# Side-chain changes in a nanobody designed against a DUF6894 family protein

Target, a DUF6894 family protein from Microvirga massiliensis: MARFYFHLVGAHDVIPDKDGLEVGSLAETLAEVLKAIEELRRDNPSTSTEWRGWRLDVADQSGAVAFSINLDRFLQ

Starting nanobody, numbered sequentially along the chain: QVQLQESGGGLVQAGGSLRLSCAASGRTSYIYAMGWFRQAPGKEREFVAAINLETGSTYDADSVKGRFAISRDNAKNTVYLQMNSLKPEDTAVYYCAASLVEGGFGNLELYTYWGQGTQVTVSS

Folding the sequences together gives this model.
Amino acid sequence: MARFYFHLVGAHDVIPDKDGLEVGSLAETLAEVLKAIEELRRDNPSTSTEWRGWRLDVADQSGAVAFSINLDRFLQ
Amino acid sequence: QVQLQESGGGLVQAGGSLRLSCAASGRTSYIYAMGWFRQAPGKEREFVAAINLETGSTYDADSVKGRFAISRDNAKNTVYLQMNSLKPEDTAVYYCAASLVEGGFGNLELYTYWGQGTQVTVSS
């Protein structure tokens, strides 16, 4: 189990995740993030325009980024 | 949905060359990077090479550096692995993989889509 933090990073803004989430592995974390992205996209059609230029940084407790997802790549 | 299809595997003598190809289809615009991994019998799957499809930057495992080269076609939905100076220890099933994320290009846990694999056998 490890705690990861899910920060939203835009061109001029950062929305930090101060709480984080305990997950079992990096693979499980990625799977859950991709699922969450699809659910948010499906439930809110305006996300396709609001996500332009944003990325999700998934960081460990030290602040090191394990991976990043450019959210606009998941738009139609 | 992204589907990956490898080709180009086979039997080759030590010192020889092979070129592997991997064609991506489906929602290929989602793919950030593509890579090659390999797995010899009784061993764990290991990183071979990856390419960032946006920038063309390449990354090679130390064990193949200088002998293998990954590249992409102009359409950015096919990648190639040029394998030169092959050794018997290069014998493995080679898997193409696609990542939807930036970072961790050598970490198989971050690749979401995988091909079925193609066998490369290097005889001594």

All structures and binding effects here are predictions, not measurements, and may be mistaken.

## 1. Binder positions 29, 100 and 107

This mutant combines Ser29→Ala, Leu100→Phe and Asn107→Ala. The backbone of Ser29 in CDR1 hydrogen-bonds to target Arg73. In CDR3, Leu100 rests against target Leu34 and Asn107 grazes target Leu26.

With these changes, the binder is predicted to fall far short of the starting sequence, which remains the working design. No reliable bound arrangement emerges. The larger phenylalanine may fit poorly, but the three effects cannot be separated.

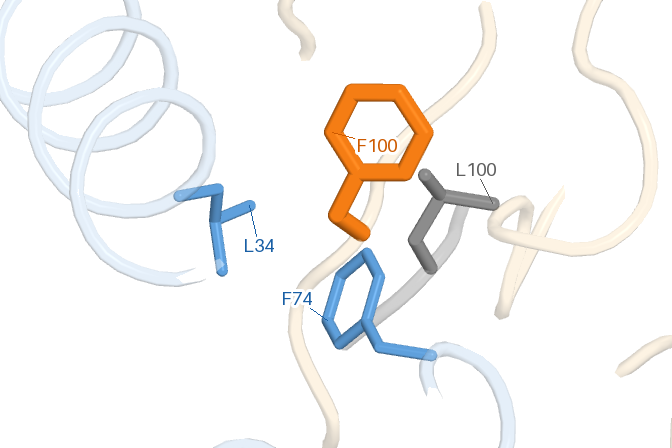
Leu100→Phe near target Leu34 and Phe74, with the old side chain gray, the new one orange and target residues blue. Throughout, dashed lines are the polar contacts of just the one model drawn; the text goes by what most predictions agree on, which may be fewer bonds.

## 2. Binder positions 30, 34 and 112

The changes are Tyr30→Ile, Met34→Val and Thr112→Ser. Tyr30 in CDR1 lies against target Phe74, Met34 has no lasting target contact, and Thr112 in CDR3 brushes target Leu30 and Leu34.

Predicted binding increases, and the mutant becomes the working design. Ile30 keeps the Phe74 contact, Val34 stays off the interface, and Ser112 remains marginal. The binder's Arg27 gains a salt bridge to target Glu38, perhaps because CDR1 settles differently, though no single change can be credited.

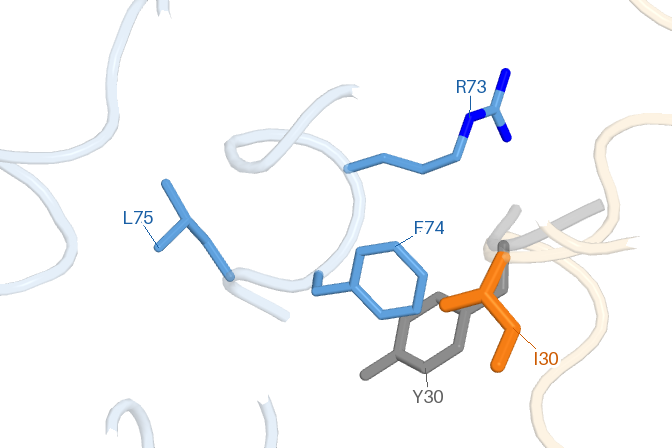
Tyr30→Ile beside target Arg73, Phe74 and Leu75.

## 3. Binder position 32

Tyr32→Ile replaces a CDR1 ring that leans on target Arg73.

The computed outcome relative to the working design is a gain, and Ile32 is carried forward. It too lies against Arg73, so the contacts do not explain the improvement. A compact aliphatic group may sit more easily along the arginine's hydrocarbon stem.

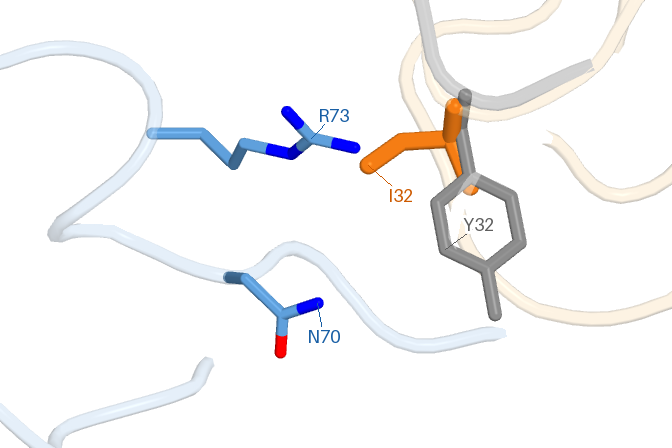
Tyr32→Ile beside target Asn70 and Arg73.

## 4. Binder positions 27, 102 and 112

This mutant carries Arg27→Met, Glu102→Leu and Ser112→Tyr. Arg27 pairs with target Glu38, lies near the like-charged Arg41, and hydrogen-bonds to the target backbone at Phe74 and Gln76. Glu102 rests on target Ser68 and shares a backbone hydrogen bond with it. Ser112 grazes target Leu30 and Leu34.

Together the changes are predicted to weaken binding greatly, and they are dropped. The complex has no dependable model. Methionine cannot reproduce the arginine's polar bonds, leucine removes a carboxylate, and tyrosine adds bulk near a target helix; any of these could contribute.

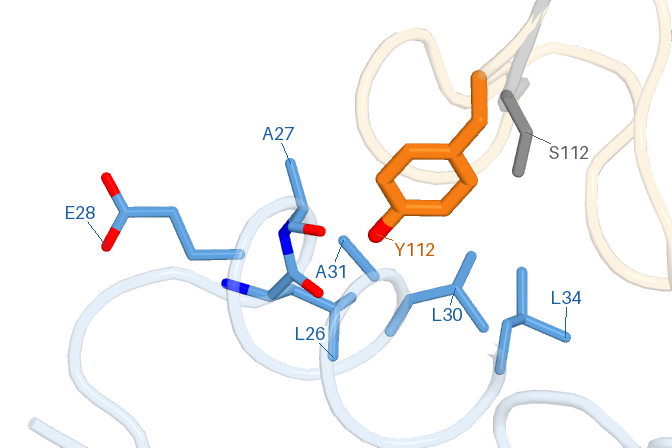
Ser112→Tyr overlaid on the earlier design's pose, near target Leu26, Ala27, Leu30 and Leu34.

## 5. Binder positions 104, 105 and 108

Gly104→Arg, Phe105→Met and Leu108→Ile all fall in CDR3. Gly104 skims target Ala66, while the other two make no regular target contact.

The mutant's predicted binding is probably indistinguishable from that of the working design, which is kept. Arg104 still only skims Ala66, and Met105 and Ile108 remain off the interface. The changes may each be neutral or may offset one another.

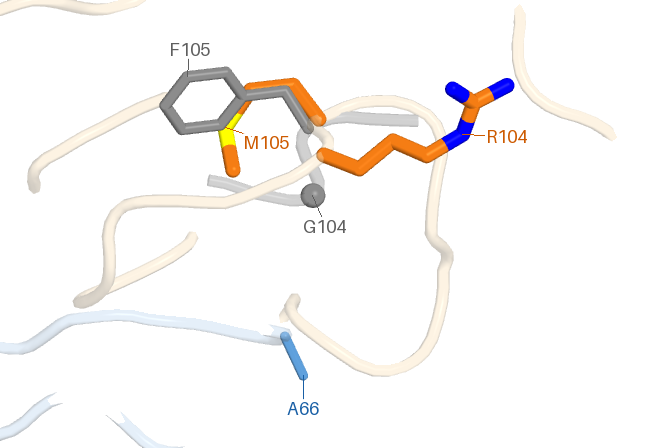
Gly104→Arg and Phe105→Met, shown with target Ala66.

## 6. Binder position 105

Phe105→Leu exchanges a CDR3 ring with no persistent target contact for a smaller, branched group.

This mutant is predicted to bind worse, so Phe105 stays. Leu105 also lacks a regular contact, leaving the loss unexplained at the interface. The ring may support the shape of CDR3, in which case the other changes in mutant 5 could have masked a cost of Met105.

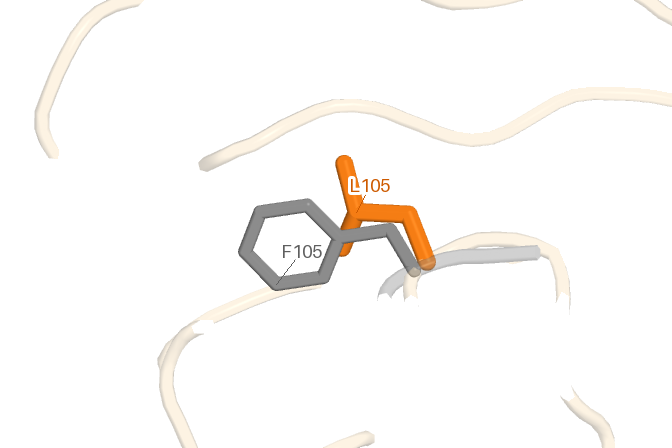
Phe105→Leu, with no target residue close enough to be drawn.

## 7. Binder positions 29, 30 and 54

The changes are Ser29→Gln, Ile30→Tyr and Glu54→Trp. Ser29 bonds through its backbone to target Arg73, Ile30 now only brushes target Arg73 and Phe74, and Glu54 in CDR2 forms a salt bridge with Arg73.

With all three in place, the binder is expected to underperform the working design by a wide margin and is discarded. Its placement on the target is uncertain. Tryptophan cannot supply the salt bridge, and three larger side chains may crowd the Arg73 region.

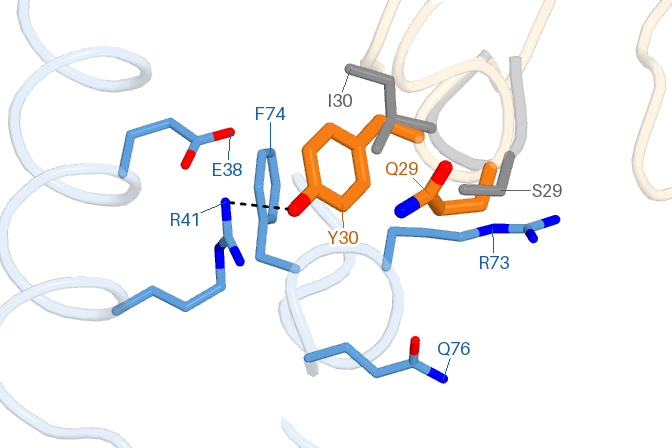
Ile30→Tyr and Ser29→Gln, shown with target Glu38, Arg41, Arg73 and Phe74.

## 8. Binder positions 99, 104 and 108

Ser99→Met is combined with Gly104→Arg and Leu108→Ile. Of the original CDR3 residues, only Gly104 reaches the target, lightly, at Ala66.

The modelled effect on binding is an increase, and this mutant becomes the working design. None of the new side chains holds a target contact, although the binder's Arg27 now rests against target Arg41. The benefit is probably indirect, through loop shape. This set differs from mutant 5 both in adding Met99 and in retaining Phe105, so methionine alone cannot be credited.

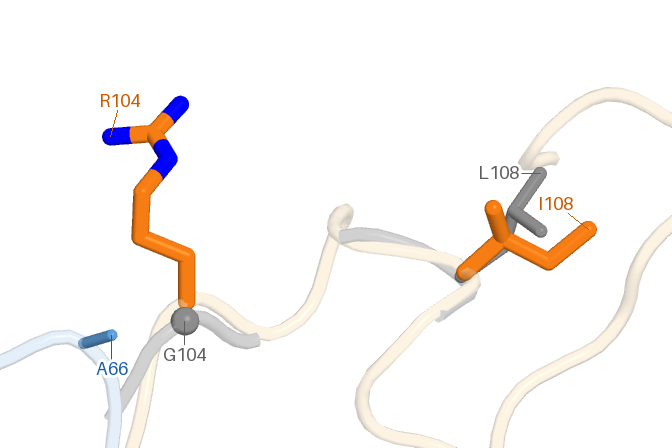
Gly104→Arg and Leu108→Ile, shown with target Ala66.

## 9. Binder position 103

Gly103→Lys adds a long, charged side chain where CDR3 just brushes target Ala66.

Against the working design, the predicted outcome is a large loss, and Gly103 is retained. No trustworthy complex is obtained. The loop may need backbone angles that favor glycine, or there may be no room for lysine.

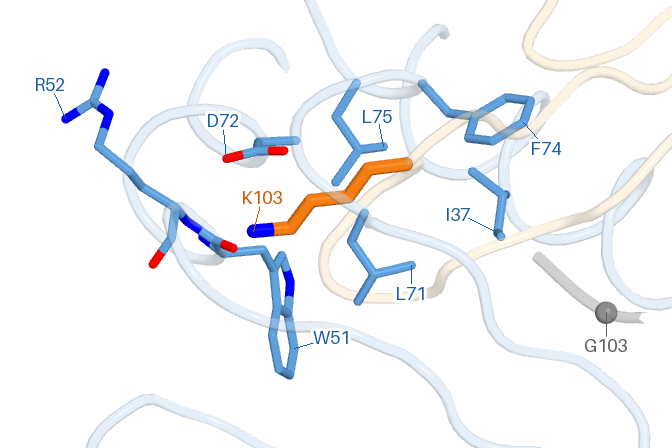
Gly103→Lys overlaid on the earlier design's pose, near target Ile37, Trp51, Leu71 and Phe74.

## 10. Binder position 110

Leu110→Trp enlarges a CDR3 residue that nestles against target Leu26 and Phe67.

The change is predicted to weaken binding sharply and is not kept. The mutant has no well-defined position on the target. Both residues are hydrophobic, so shape is the likelier problem: the rigid indole may not fit where leucine does.

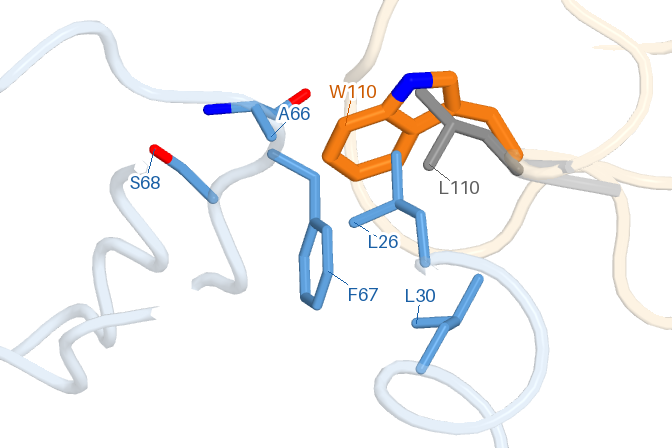
Leu110→Trp overlaid on the earlier design's pose, near target Leu26, Leu30 and Phe67.

## 11. Binder positions 27, 102 and 110

This mutant combines Arg27→Lys, Glu102→Gly and Leu110→Phe. Arg27 engages target Glu38, Arg41 and the Phe74 backbone. Glu102 hydrogen-bonds to target Asn70 and the Ser68 backbone, and Leu110 contacts target Leu26 and Phe67.

The prediction is for probably much looser binding, so the working design stands. No credible bound structure results. With three interface residues altered together, this mutant cannot show which matters most.

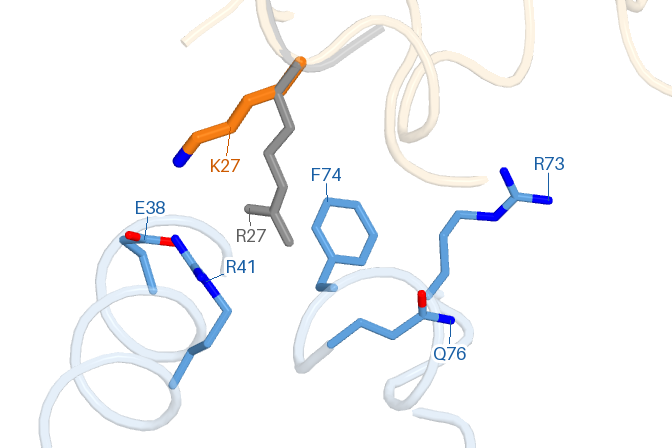
Arg27→Lys overlaid on the earlier design's pose, near target Glu38, Arg41 and Phe74.

## 12. Binder position 102

Glu102→Gly alone removes the side chain of the CDR3 residue that bonds to target Ser68 and Asn70.

This mutant's interface is predicted to bind far worse, and Glu102 stays. The bound arrangement is again unresolved, and this change could by itself account for mutant 11. Glycine can still make backbone bonds, but it lacks the carboxylate and may leave the loop too flexible to pair with the target strand.

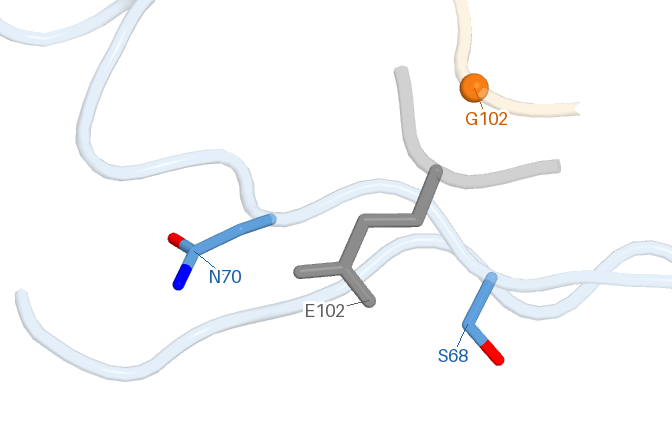
Glu102→Gly beside target Ser68 and Asn70.

## 13. Binder position 27

Arg27→Leu replaces the CDR1 residue that pairs with target Glu38, rests on Arg41 and bonds to the Phe74 backbone.

With leucine in place, the binder is predicted to underperform the working design, so Arg27 is kept. Leu27 holds no target contact. Losing the salt bridge and hydrogen bond apparently outweighs any relief of repulsion from target Arg41.

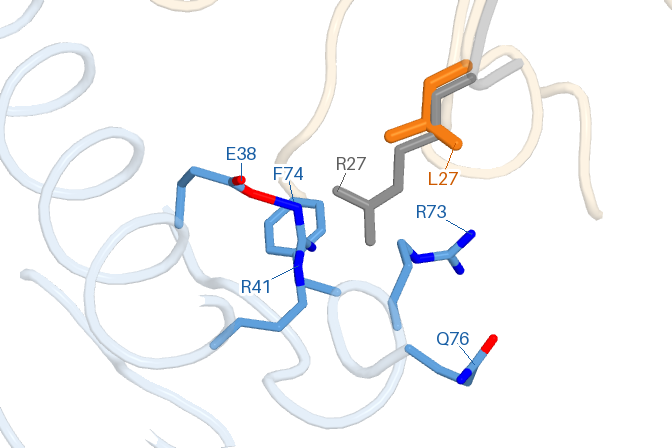
Arg27→Leu, shown with target Glu38, Arg41 and Phe74.

## 14. Binder position 29

Ser29→Pro alters the CDR1 residue whose backbone hydrogen-bonds to target Arg73.

Computed binding decreases, and the change is dropped. Pro29 makes no lasting contact, and the binder's Arg27 loses its interactions with target Glu38 and Arg41, although Glu102 gains packing against target Ser68. Proline lacks an amide hydrogen and restricts the backbone, which probably both breaks the bond and displaces the neighboring part of CDR1.

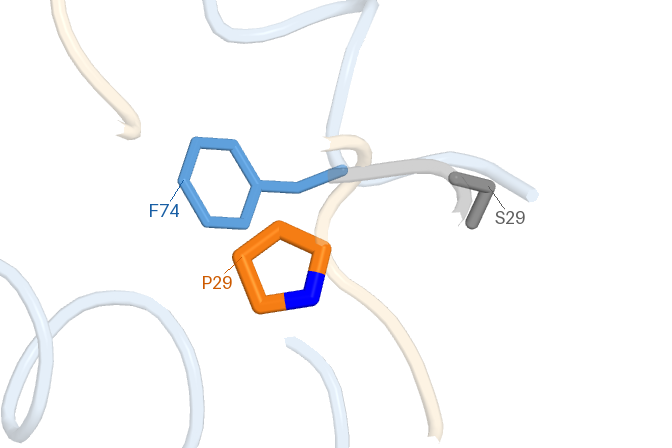
Ser29→Pro near target Phe74, with the old binder overlaid on the new pose.

## 15. Binder positions 27, 29 and 110

The changes are Arg27→His, Ser29→Glu and Leu110→Gly. Arg27 reaches target Glu38, Arg41 and Phe74, Ser29 bonds to target Arg73, and Leu110 lies against target Leu26 and Phe67.

The expected outcome is a heavy loss relative to the working design, which is retained. The binder cannot be placed reliably. Histidine is shorter than arginine and mostly uncharged, while glycine gives up leucine's hydrophobic contact, so both loops may lose their hold.

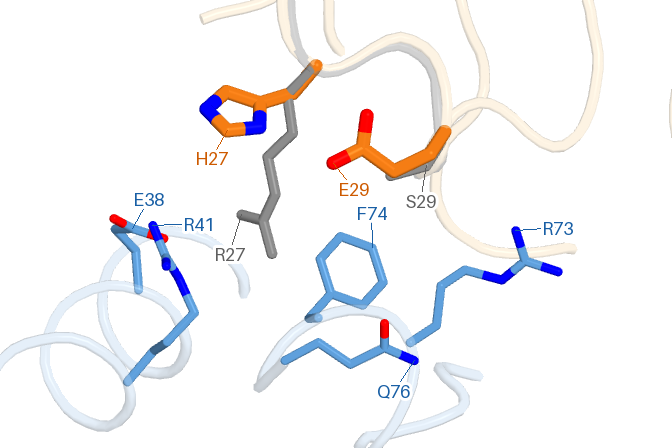
Arg27→His and Ser29→Glu overlaid on the earlier design's pose, near target Glu38, Arg41, Arg73 and Phe74.

## 16. Binder positions 100, 101 and 109

Leu100→Phe, Val101→Ile and Glu109→Asp all lie in CDR3. Leu100 now contacts target Phe74, and Val101 sits among target Leu30, Phe67 and Ile69. Glu109 rests on target Leu26 and Ala27 and hydrogen-bonds to their backbone.

These changes are predicted to weaken binding severely and are discarded. No convincing complex forms in the model. Extra bulk may crowd the hydrophobic patch, and aspartate may be too short for the backbone bonds. Phe100 also appears in mutant 1 but is never tested alone.

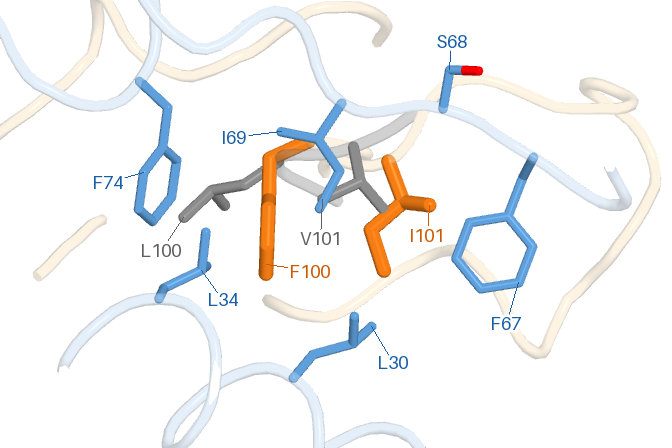
Val101→Ile and Leu100→Phe, shown with target Leu30, Leu34, Phe67, Ile69 and Phe74.

## 17. Binder positions 27, 29 and 107

This mutant carries Arg27→Lys, Ser29→Gly and Asn107→Asp. Arg27 contacts target Glu38, Arg41 and Phe74, Ser29 bonds to target Arg73, and Asn107 grazes target Leu26.

Predicted binding is probably looser than in the working design, which stays. Gly29 preserves the backbone bond and Asp107 the light contact, but Lys27 keeps only the unfavorable proximity to Arg41. The binder's Leu100 loses target Phe74, while Glu102 gains packing on target Ser68. Positive charge alone seems insufficient at position 27, though the other changes may contribute.

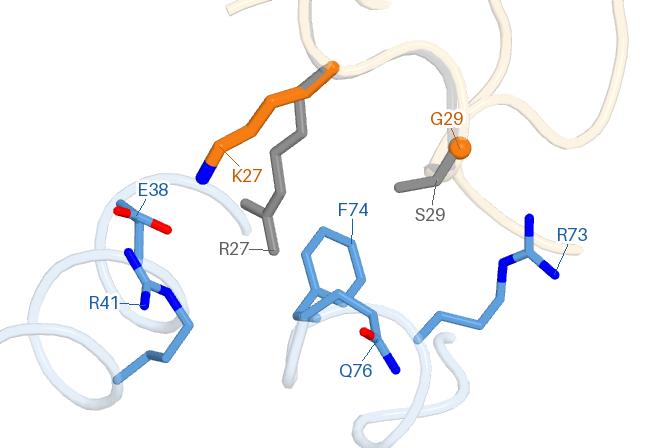
Arg27→Lys and Ser29→Gly, shown with target Glu38, Arg41, Arg73 and Phe74.

## 18. Binder position 101

Val101→Trp enlarges the CDR3 residue seated among target Leu30, Phe67 and Ile69.

This mutant is predicted to bind far worse, and Val101 is kept. Its bound position is undetermined. Tryptophan is probably too large for a site that valine occupies between a target helix and strand.

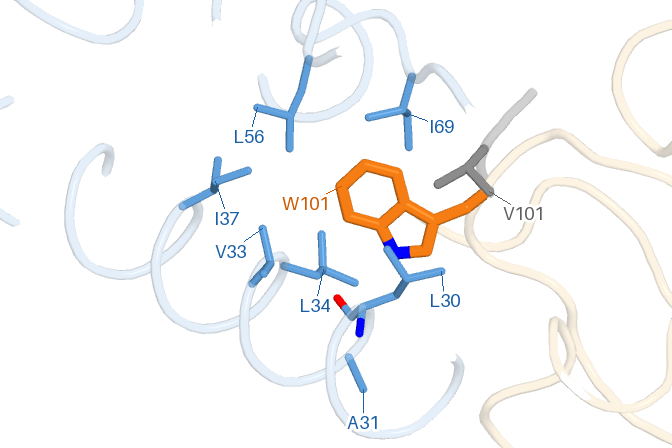
Val101→Trp, shown with target Leu30, Val33, Leu34, Ile37 and Ile69.

## Final design and target preferences

Mutant 8 is the best design overall, with a confidently modelled interface and far better predicted binding than the start. It carries Tyr30→Ile, Tyr32→Ile, Met34→Val, Ser99→Met, Gly104→Arg, Leu108→Ile and Thr112→Ser.

Final sequence: QVQLQESGGGLVQAGGSLRLSCAASGRTSIIIAVGWFRQAPGKEREFVAAINLETGSTYDADSVKGRFAISRDNAKNTVYLQMNSLKPEDTAVYYCAAMLVEGRFGNIELYSYWGQGTQVTVSS

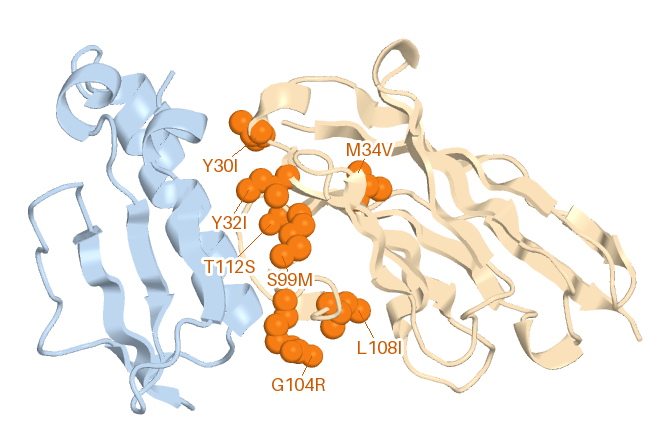
The final complex, with the target pale blue, the binder pale orange and side chains that differ from the start as orange spheres.

The predictions favor modest aliphatic side chains on the target's hydrophobic surface: binder Val101 against Leu30, Phe67 and Ile69, binder Leu110 against Leu26 and Phe67, and binder Leu100 and Ile30 against Phe74. Isoleucine is also preferred to tyrosine at binder position 32.

Around this surface, they favor precisely placed polar groups. Binder Arg27 pairs with target Glu38 and bonds to the Phe74 backbone. Binder Glu54 and the backbone at position 29 hold target Arg73. Binder Glu102 bonds to target Ser68 and Asn70, and binder Glu109 to the backbone of target Leu26 and Ala27. Support for Glu54, Leu100 and Glu109 rests only on their contacts and on combined changes.

In the binder, the predictions argue against tryptophan at 101 or 110, proline at 29, glycine at 102, lysine at 103, and leucine at 27 or 105. They favor preserving the main contact residues while making smaller adjustments at the edges of the interface and within the loops that support it.